Shaping a nanobody against a RidA family protein

The surface this nanobody covers on its target, a bacterial RidA family protein, is mostly helical. Alanines leave low, nonpolar patches along the helices, with acidic and other polar side chains around them and short loops at the edges. Every structure and binding outcome here comes from computation, and nothing was measured.

Target sequence: MRIISTDKAPSAVGHYSQAIVSQGLVFVAGQLAIDPASGALVGDTIEEQVAQVMANLSAILQAAGSSLGQVVKATMFLADMSLFSRANAAYAAALGEHRPARSAVPVSSLPRGGMVEIEVIAEVTPHV

Starting nanobody: QVQLQESGGGLVQPGGSLRLSCAASGFTLSPALMSWVRQAPGEGREWVSTIVPKTGETYYADSVEGRFTIARDNVKNTLYLLMDSLKSDDTAVYYCARFAISSSGTLLRYWGQGTQVTVSS

Computed backbone of the complex, before any changes:
């Protein structure tokens, strides 16, 4: 088991890690639209927040020896399902042709008043 | 130098129409998203509309859906907002915005200077 930490994504500010590598997979903690430099939630629209979330996921994946193109499962938590089509458009823009397995569900609230949180599981490039 | 410049604002009567333009220059990164946002006096910024350049998909705030249309011209590198059936509560400064992800994974946000729209009899 390998603990992942990078300053290019929001710091873990609680009892959790940014990501854990185990058995060739990386498990990434749910990401909010937090600017890693300021620690503040950013973005006035769902599209902006998803873009920041995807950037945070990408930074953590890269630190783990992975990439957005190696994501096998994504789970999207939305403050309201009316946001889904707009959130999906920004999510798809970040992934290009890659299509991981995905769930998208509404929740009653998200931390910091966020509109979206996304967690992923990805394959890690083996060390040989 | 990167620049976004809005134009096309003005004074219009209720029920009238305007077309806003946002010309982009100096950008080397393709935008992930392009948006219009407005701010009325003494209020926070309110999102109006977004277009995703890669797919052409468009999105609107409930307050403007059916009345406003976002469009772009890739050749002229220009974003438009066609505003019909204008109401007094559409009075605001309208900003265009462009969002991109840098090669290092940083969200870059660029704003124009704004153009005033006033809807008044």
């Amino acid at each position: 088991m390998r603990i992942i930490s990078t300053d290019k994504a929001p710091s873990a500010v609680g009892h959790y890690s940014q990501a854990i590598v185990s058995q060739g997979l990386v498990f990434v903690a749910g990401q909010l639209a937090i600017d890693p430099a300021s620690g503040a939630l950013v973005g006035d629209t769902i599209e902006e927040q998803v873009a920041q979330v995807m950037a945070n996921l990408s930074a953590i994946l890269q630190a783990a020896g992975s990439s957005l193109g190696q994501v096998v499962k994504a789970t999207m938590f939305l403050a309201d399902m009316s946001l889904f089509s707009r959130a999906n458009a920004a999510y798809a823009a970040a992934l290009g042709e890659h299509r991981p397995a995905r769930s998208a569900v509404p929740v009653s609230s998200l931390p910091r008043g966020g509109m979206v949180e996304i967690e992923v599981i990805a394959e890690v490039t083996p060390h040989v | 130098q990167v620049q976004l410049q809005e134009s096309g604002g003005g004074l219009v009567q209720p029920g009238g129409s305007l077309r806003l333009s946002c010309a982009a220059s100096g950008f080397t990164l393709s935008p992930a998203l392009m948006s219009w946002v407005r701010q009325a006096p003494g209020e926070g910024r309110e999102w109006v509309s977004t277009i995703v350049p890669k797919t052409g998909e468009t999105y609107y705030a409930d307050s403007v859906e059916g009345r406003f249309t976002i469009a772009r011209d890739n050749v002229k590198n220009t974003l438009y907002l066609l505003m019909d059936s204008l109401k007094s509560d559409d009075t605001a400064v309208y900003y265009c915005a462009r969002f991109a992800i840098s090669s290092s994974g940083t969200l870059l946000r660029y704003w124009g200077q704004g153009t005033q729209v006033t809807v008044s009899s």

Residues are numbered sequentially along each chain, not by an antibody scheme. Each candidate adds mutations to the incumbent, the best design so far. The first incumbent is the starting nanobody, which cannot be placed reliably on the target.

What do T50->K and K54->H do in the binder's CDR2 loop?

Result: The pair is predicted to diminish binding. Neither design has a dependable pose, so contacts cannot explain the difference, and the starting nanobody stays.

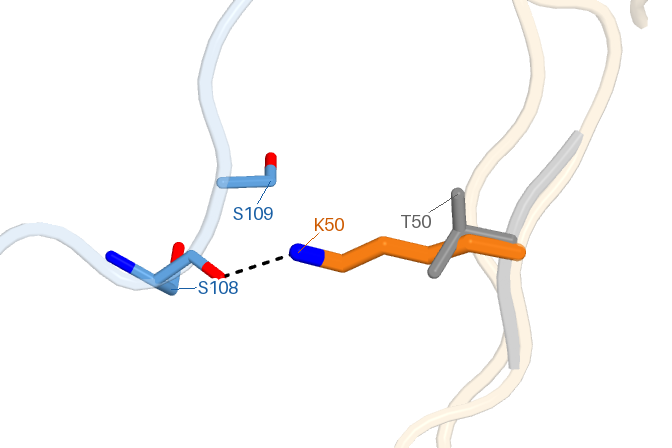
T50->K near target S108 and S109, with the old binder laid onto the new pose, the old side chain gray, the new one orange and target residues blue. In every panel, a dashed line is a polar contact in that particular model; the text follows the consensus of the predictions, so the two can differ.

How does the binder respond to G105->S and L107->F in CDR3?

Result: These mutations are predicted to boost binding, and both carry forward. A credible pose appears, with binder S105 hydrogen bonding to target S58 and Q62 and resting against S58 and A59. Binder F107 lies on target E48, A51 and Q52, where the small alanine plausibly leaves room for a ring. This candidate alone cannot divide the credit.

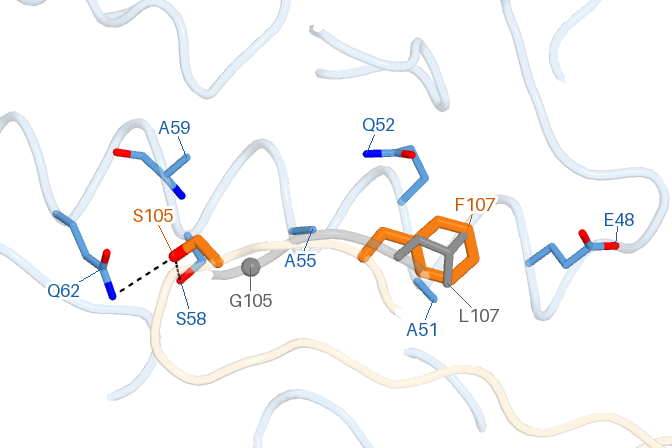
L107->F and G105->S beside target E48, A51, Q52, S58, A59 and Q62.

What happens with S105->R and R109->Y, also in CDR3?

Result: Predicted binding diminishes sharply. The pose becomes uncertain, leaving no clear replacement for the serine's hydrogen bonds or for binder R109's light contact with target V42 and E48. Arginine may be too long for position 105, though losing a positive charge near target E48 could also matter.

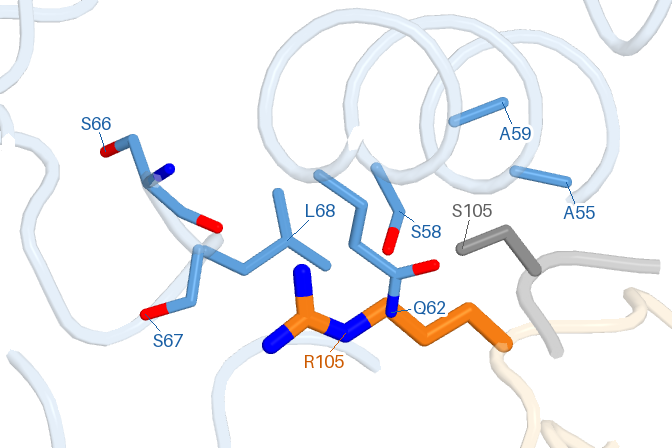
S105->R laid onto the earlier design's pose, near target A55, S58, A59, Q62 and L68.

What about S105->M alone?

Result: It is predicted to diminish binding greatly. Methionine cannot reproduce serine's hydrogen bonds to target S58 and Q62, and the binder has no reliable placement. Either the missing hydroxyl or the added bulk against the helix could be responsible.

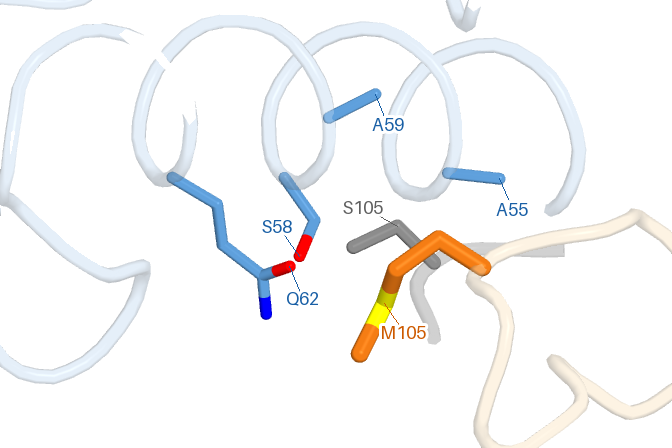
S105->M beside target A55, S58, A59 and Q62.

How does T106->M fare, one step along the loop?

Result: Modelled binding is strongly diminished. Binder T106 only grazes target A55, yet the methionine variant has no trustworthy pose. Contacts explain little here; perhaps the branched threonine helps shape CDR3.

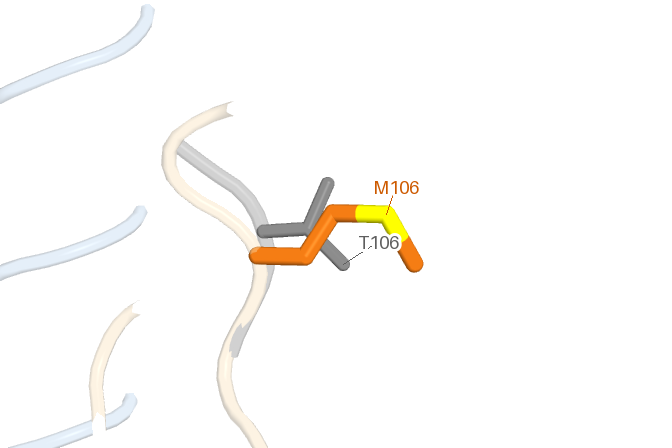
T106->M, with no target residue close enough to be drawn.

What does F99->I do near the start of CDR3?

Result: Predicted binding is essentially unchanged, so the incumbent keeps F99. Phenylalanine touches target E47 and E48, whereas isoleucine reaches only E48. Elsewhere, binder I101 gains contact with target A51 and A94, while binder S105 trades its contacts with target S58 and its packing against A59 for a backbone hydrogen bond to Q52. The gains and losses may simply cancel.

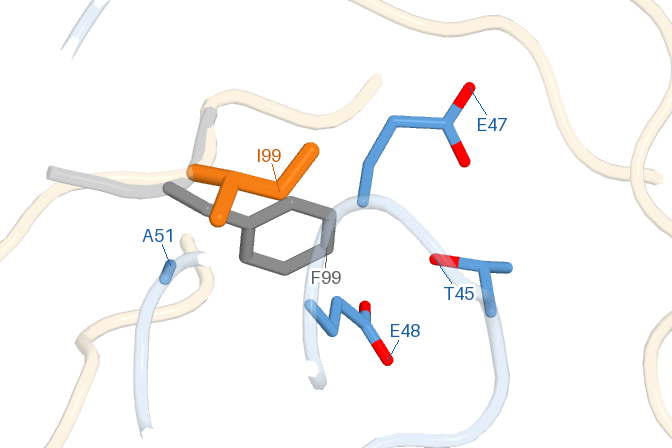
F99->I beside target T45, E47, E48 and A51.

And F99->Y at the same position?

Result: Tyrosine is predicted to diminish binding severely. The packing against target E47 and E48 gives way to an unresolved pose. Since isoleucine is tolerated and tyrosine only adds a hydroxyl to the original ring, the site probably lacks room or a suitable partner for that polar tip.

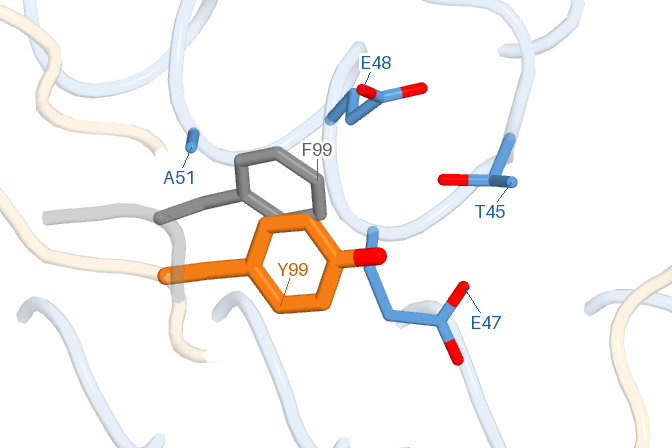
F99->Y beside target T45, E47, E48 and A51.

What follows from S103->R in the middle of CDR3?

Result: The mutation is predicted to boost binding and joins the incumbent. Serine only brushes target Q62, while arginine hydrogen bonds to it through the binder's backbone. That suggests a better-seated loop more than a direct role for the new charge.

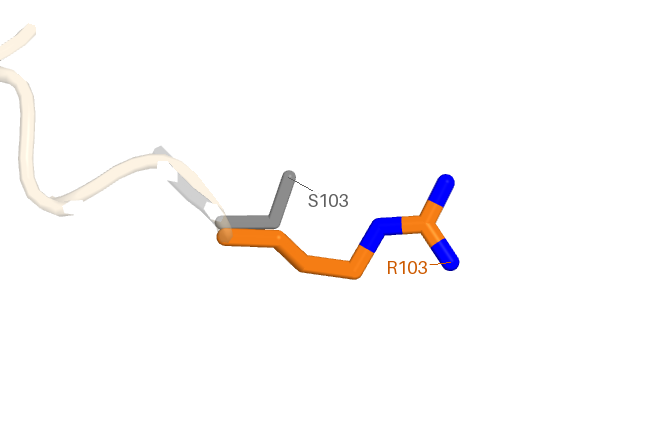
S103->R, with no target residue near enough to be drawn.

What if S105->G restores the original glycine?

Result: Predicted binding gets a boost, and glycine is kept. Serine's hydrogen bonds disappear, and G105 merely skims target A55, S58 and Q62. Binder I101 now reaches target A94, the backbone bond to target Q62 passes from binder R103 to S104, and binder F107 loses contact with target E48.

Glycine's small size or flexibility may let the loop settle in a way that outweighs the lost bonds. The serine is dispensable here, which hints that F107 drove the earlier joint gain.

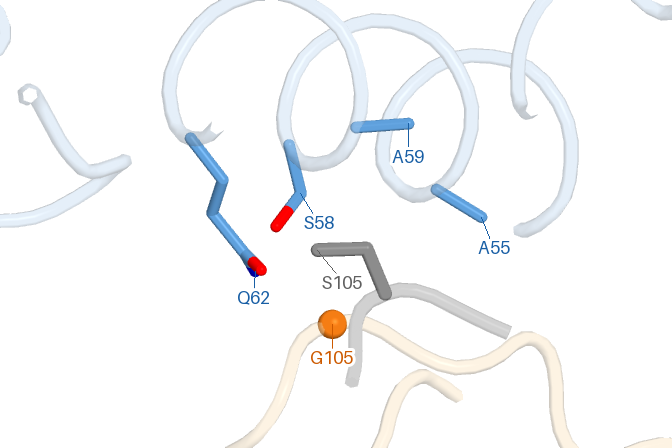
S105->G beside target A55, S58, A59 and Q62.

How do F99->L and S104->D work together in CDR3?

Result: They are expected to diminish binding by a wide margin. In the incumbent, F99 lies against target E47 and E48, and the backbone of binder S104 bonds to target Q62. The candidate has no convincing pose, and the effects of the smaller side chain and the added charge cannot be separated.

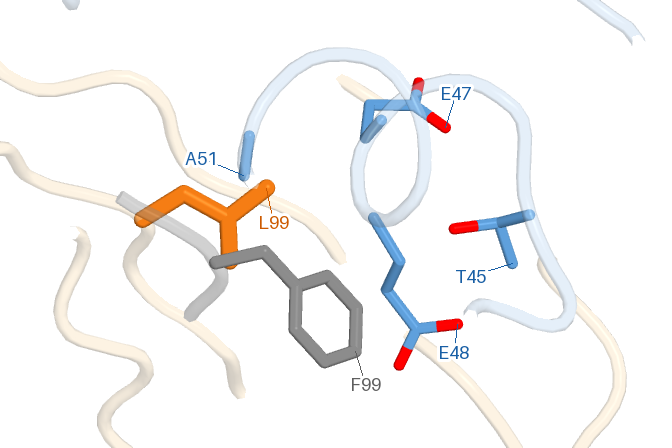
F99->L beside target T45, E47, E48 and A51.

What comes of S35->K, P53->M and F107->H, one in each CDR?

Result: Computed binding is heavily diminished, and the pose becomes unreliable. Binder S35 and P53 lightly touch target E47 and A93 respectively, while binder F107 covers target A51 and Q52. Crowding by lysine, loss of proline's rigidity or a more polar ring could each contribute.

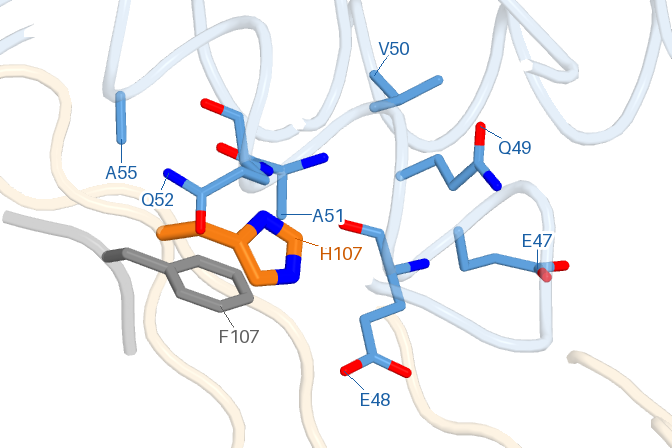
F107->H laid onto the earlier design's pose, near target E48, A51, Q52 and A55.

What about Y59->I in CDR2 with I101->Y in CDR3?

Result: This exchange is predicted to diminish binding greatly. Binder position 59 still touches target S85 and R86. At binder position 101, tyrosine keeps target A94 but swaps M54 and A55 for A51 and A93. Binder T50 moves from target E47 to R86, binder W47 leaves target T45, and the backbone bond from binder S104 to target Q62 is lost. The larger ring may disturb the fit, but neither mutation is tested alone.

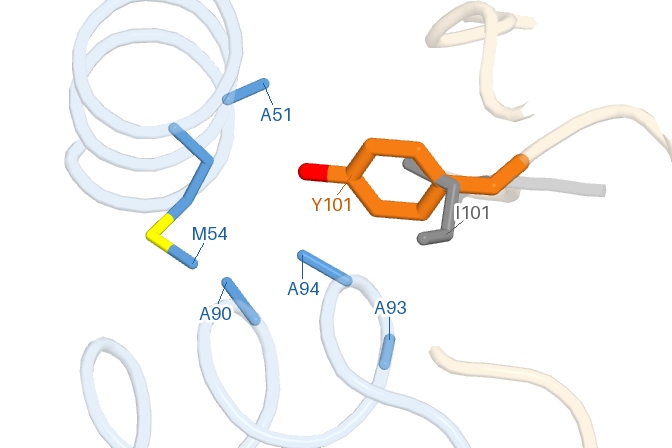
I101->Y with the old binder laid onto the new pose, near target A51, M54, A90, A93 and A94.

How does L29->A in CDR1 combine with S104->D?

Result: Predicted binding diminishes steeply, with no dependable pose. Binder L29 has no consistent target contact, so shortening it may disturb the nanobody's own packing. The aspartate, replacing a serine whose backbone bonds to target Q62, could equally be involved.

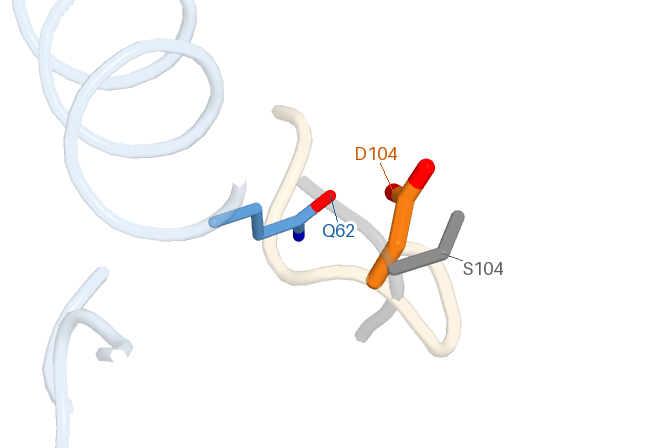
S104->D beside target Q62.

What happens when L33->F in CDR1 accompanies F99->L and S104->D?

Result: The trio is predicted to boost binding, and all three carry forward. The pose shifts. Binder F33 keeps leucine's contacts with target E47, A89 and A90 and adds A93. Binder L99 touches target A51 as well as E47 and E48, and the backbone of binder D104 bonds to target S58 instead of Q62. Binder I101 leaves target M54 and gains A51, A90 and A93. A hydrogen bond from binder T50 to target E47 is lost, as is a salt bridge from binder K54 to target E97.

Only L33->F separates this candidate from the rejected pairing of F99->L and S104->D, so phenylalanine makes the difference in this background. Broader coverage of the alanines plausibly outweighs the lost polar contacts.

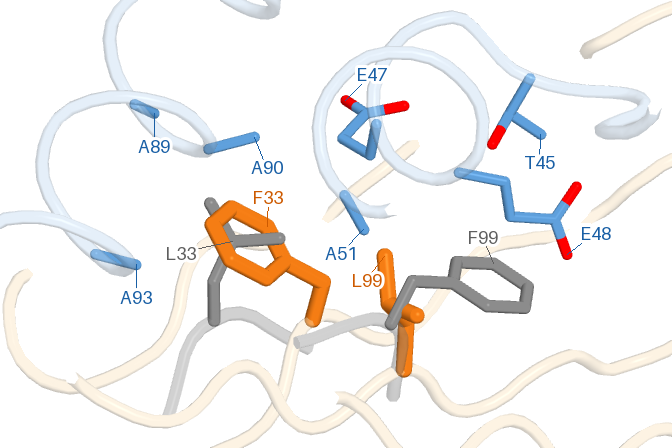
L33->F and F99->L beside target E47, E48, A51, A89, A90 and A93.

What do D104->I and G105->M do in CDR3?

Result: They are predicted to diminish binding sharply, and the incumbent stands. Binder I104 has no stable contact to replace the backbone bond to target S58. Binder M105 presses against target M54, A55 and A94, where glycine made only glancing contacts, and framework W111 loses its hydrogen bond to target E48. The new packing may come at the cost of displacing the loop.

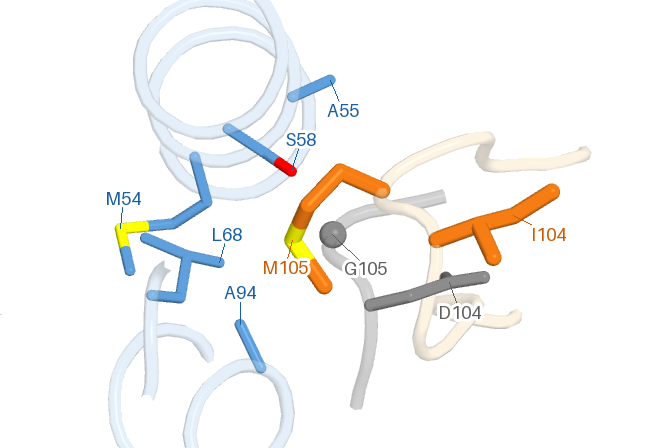
G105->M and D104->I near target M54, A55, S58, L68 and A94.

The best design overall carries L33->F, F99->L, S103->R, S104->D and L107->F. It has a confidently modelled interface and is predicted to bind far better than the starting nanobody.

Final sequence: QVQLQESGGGLVQPGGSLRLSCAASGFTLSPAFMSWVRQAPGEGREWVSTIVPKTGETYYADSVEGRFTIARDNVKNTLYLLMDSLKSDDTAVYYCARLAISRDGTFLRYWGQGTQVTVSS

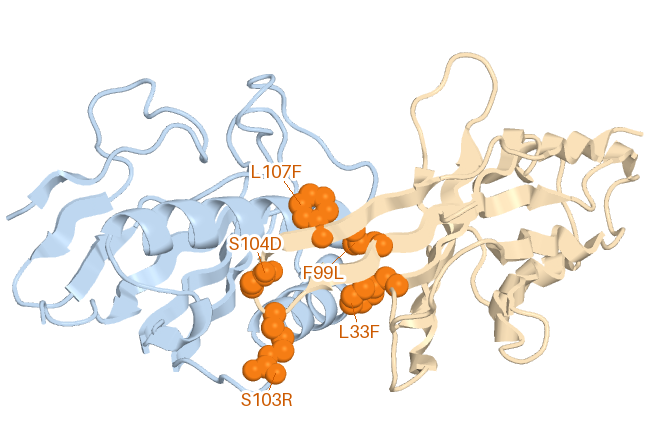
The whole final complex, with the target pale blue, the binder pale orange and side chains that differ from the start as orange spheres.

The predictions favor a binder that covers the target's alanines with well-fitted nonpolar side chains. Phenylalanine at binder position 33 spans target E47, A89, A90 and A93, and another at binder position 107 covers target A51, Q52 and A55. Binder I101 bridges target A51 and the patch of A90, A93 and A94. Binder position 99 suits a hydrophobic residue without a polar tip, with leucine favored so far only alongside F33.

Polar contacts surround this core, though their individual worth is untested. Binder R45 and R109 form salt bridges with target D44, binder R109 and W111 engage target E48, binder Y59 rests on target S85 and R86, and the backbone of binder D104 bonds to target S58.

Within CDR3, the predictions favor arginine at 103, glycine at 105 and the original threonine at 106. They argue against long side chains at 105, methionine at 106 and tyrosine at 99 and, less certainly because other mutations came along, against tyrosine at 101 and histidine at 107. On this surface, a close nonpolar fit appears to matter more than keeping every hydrogen bond.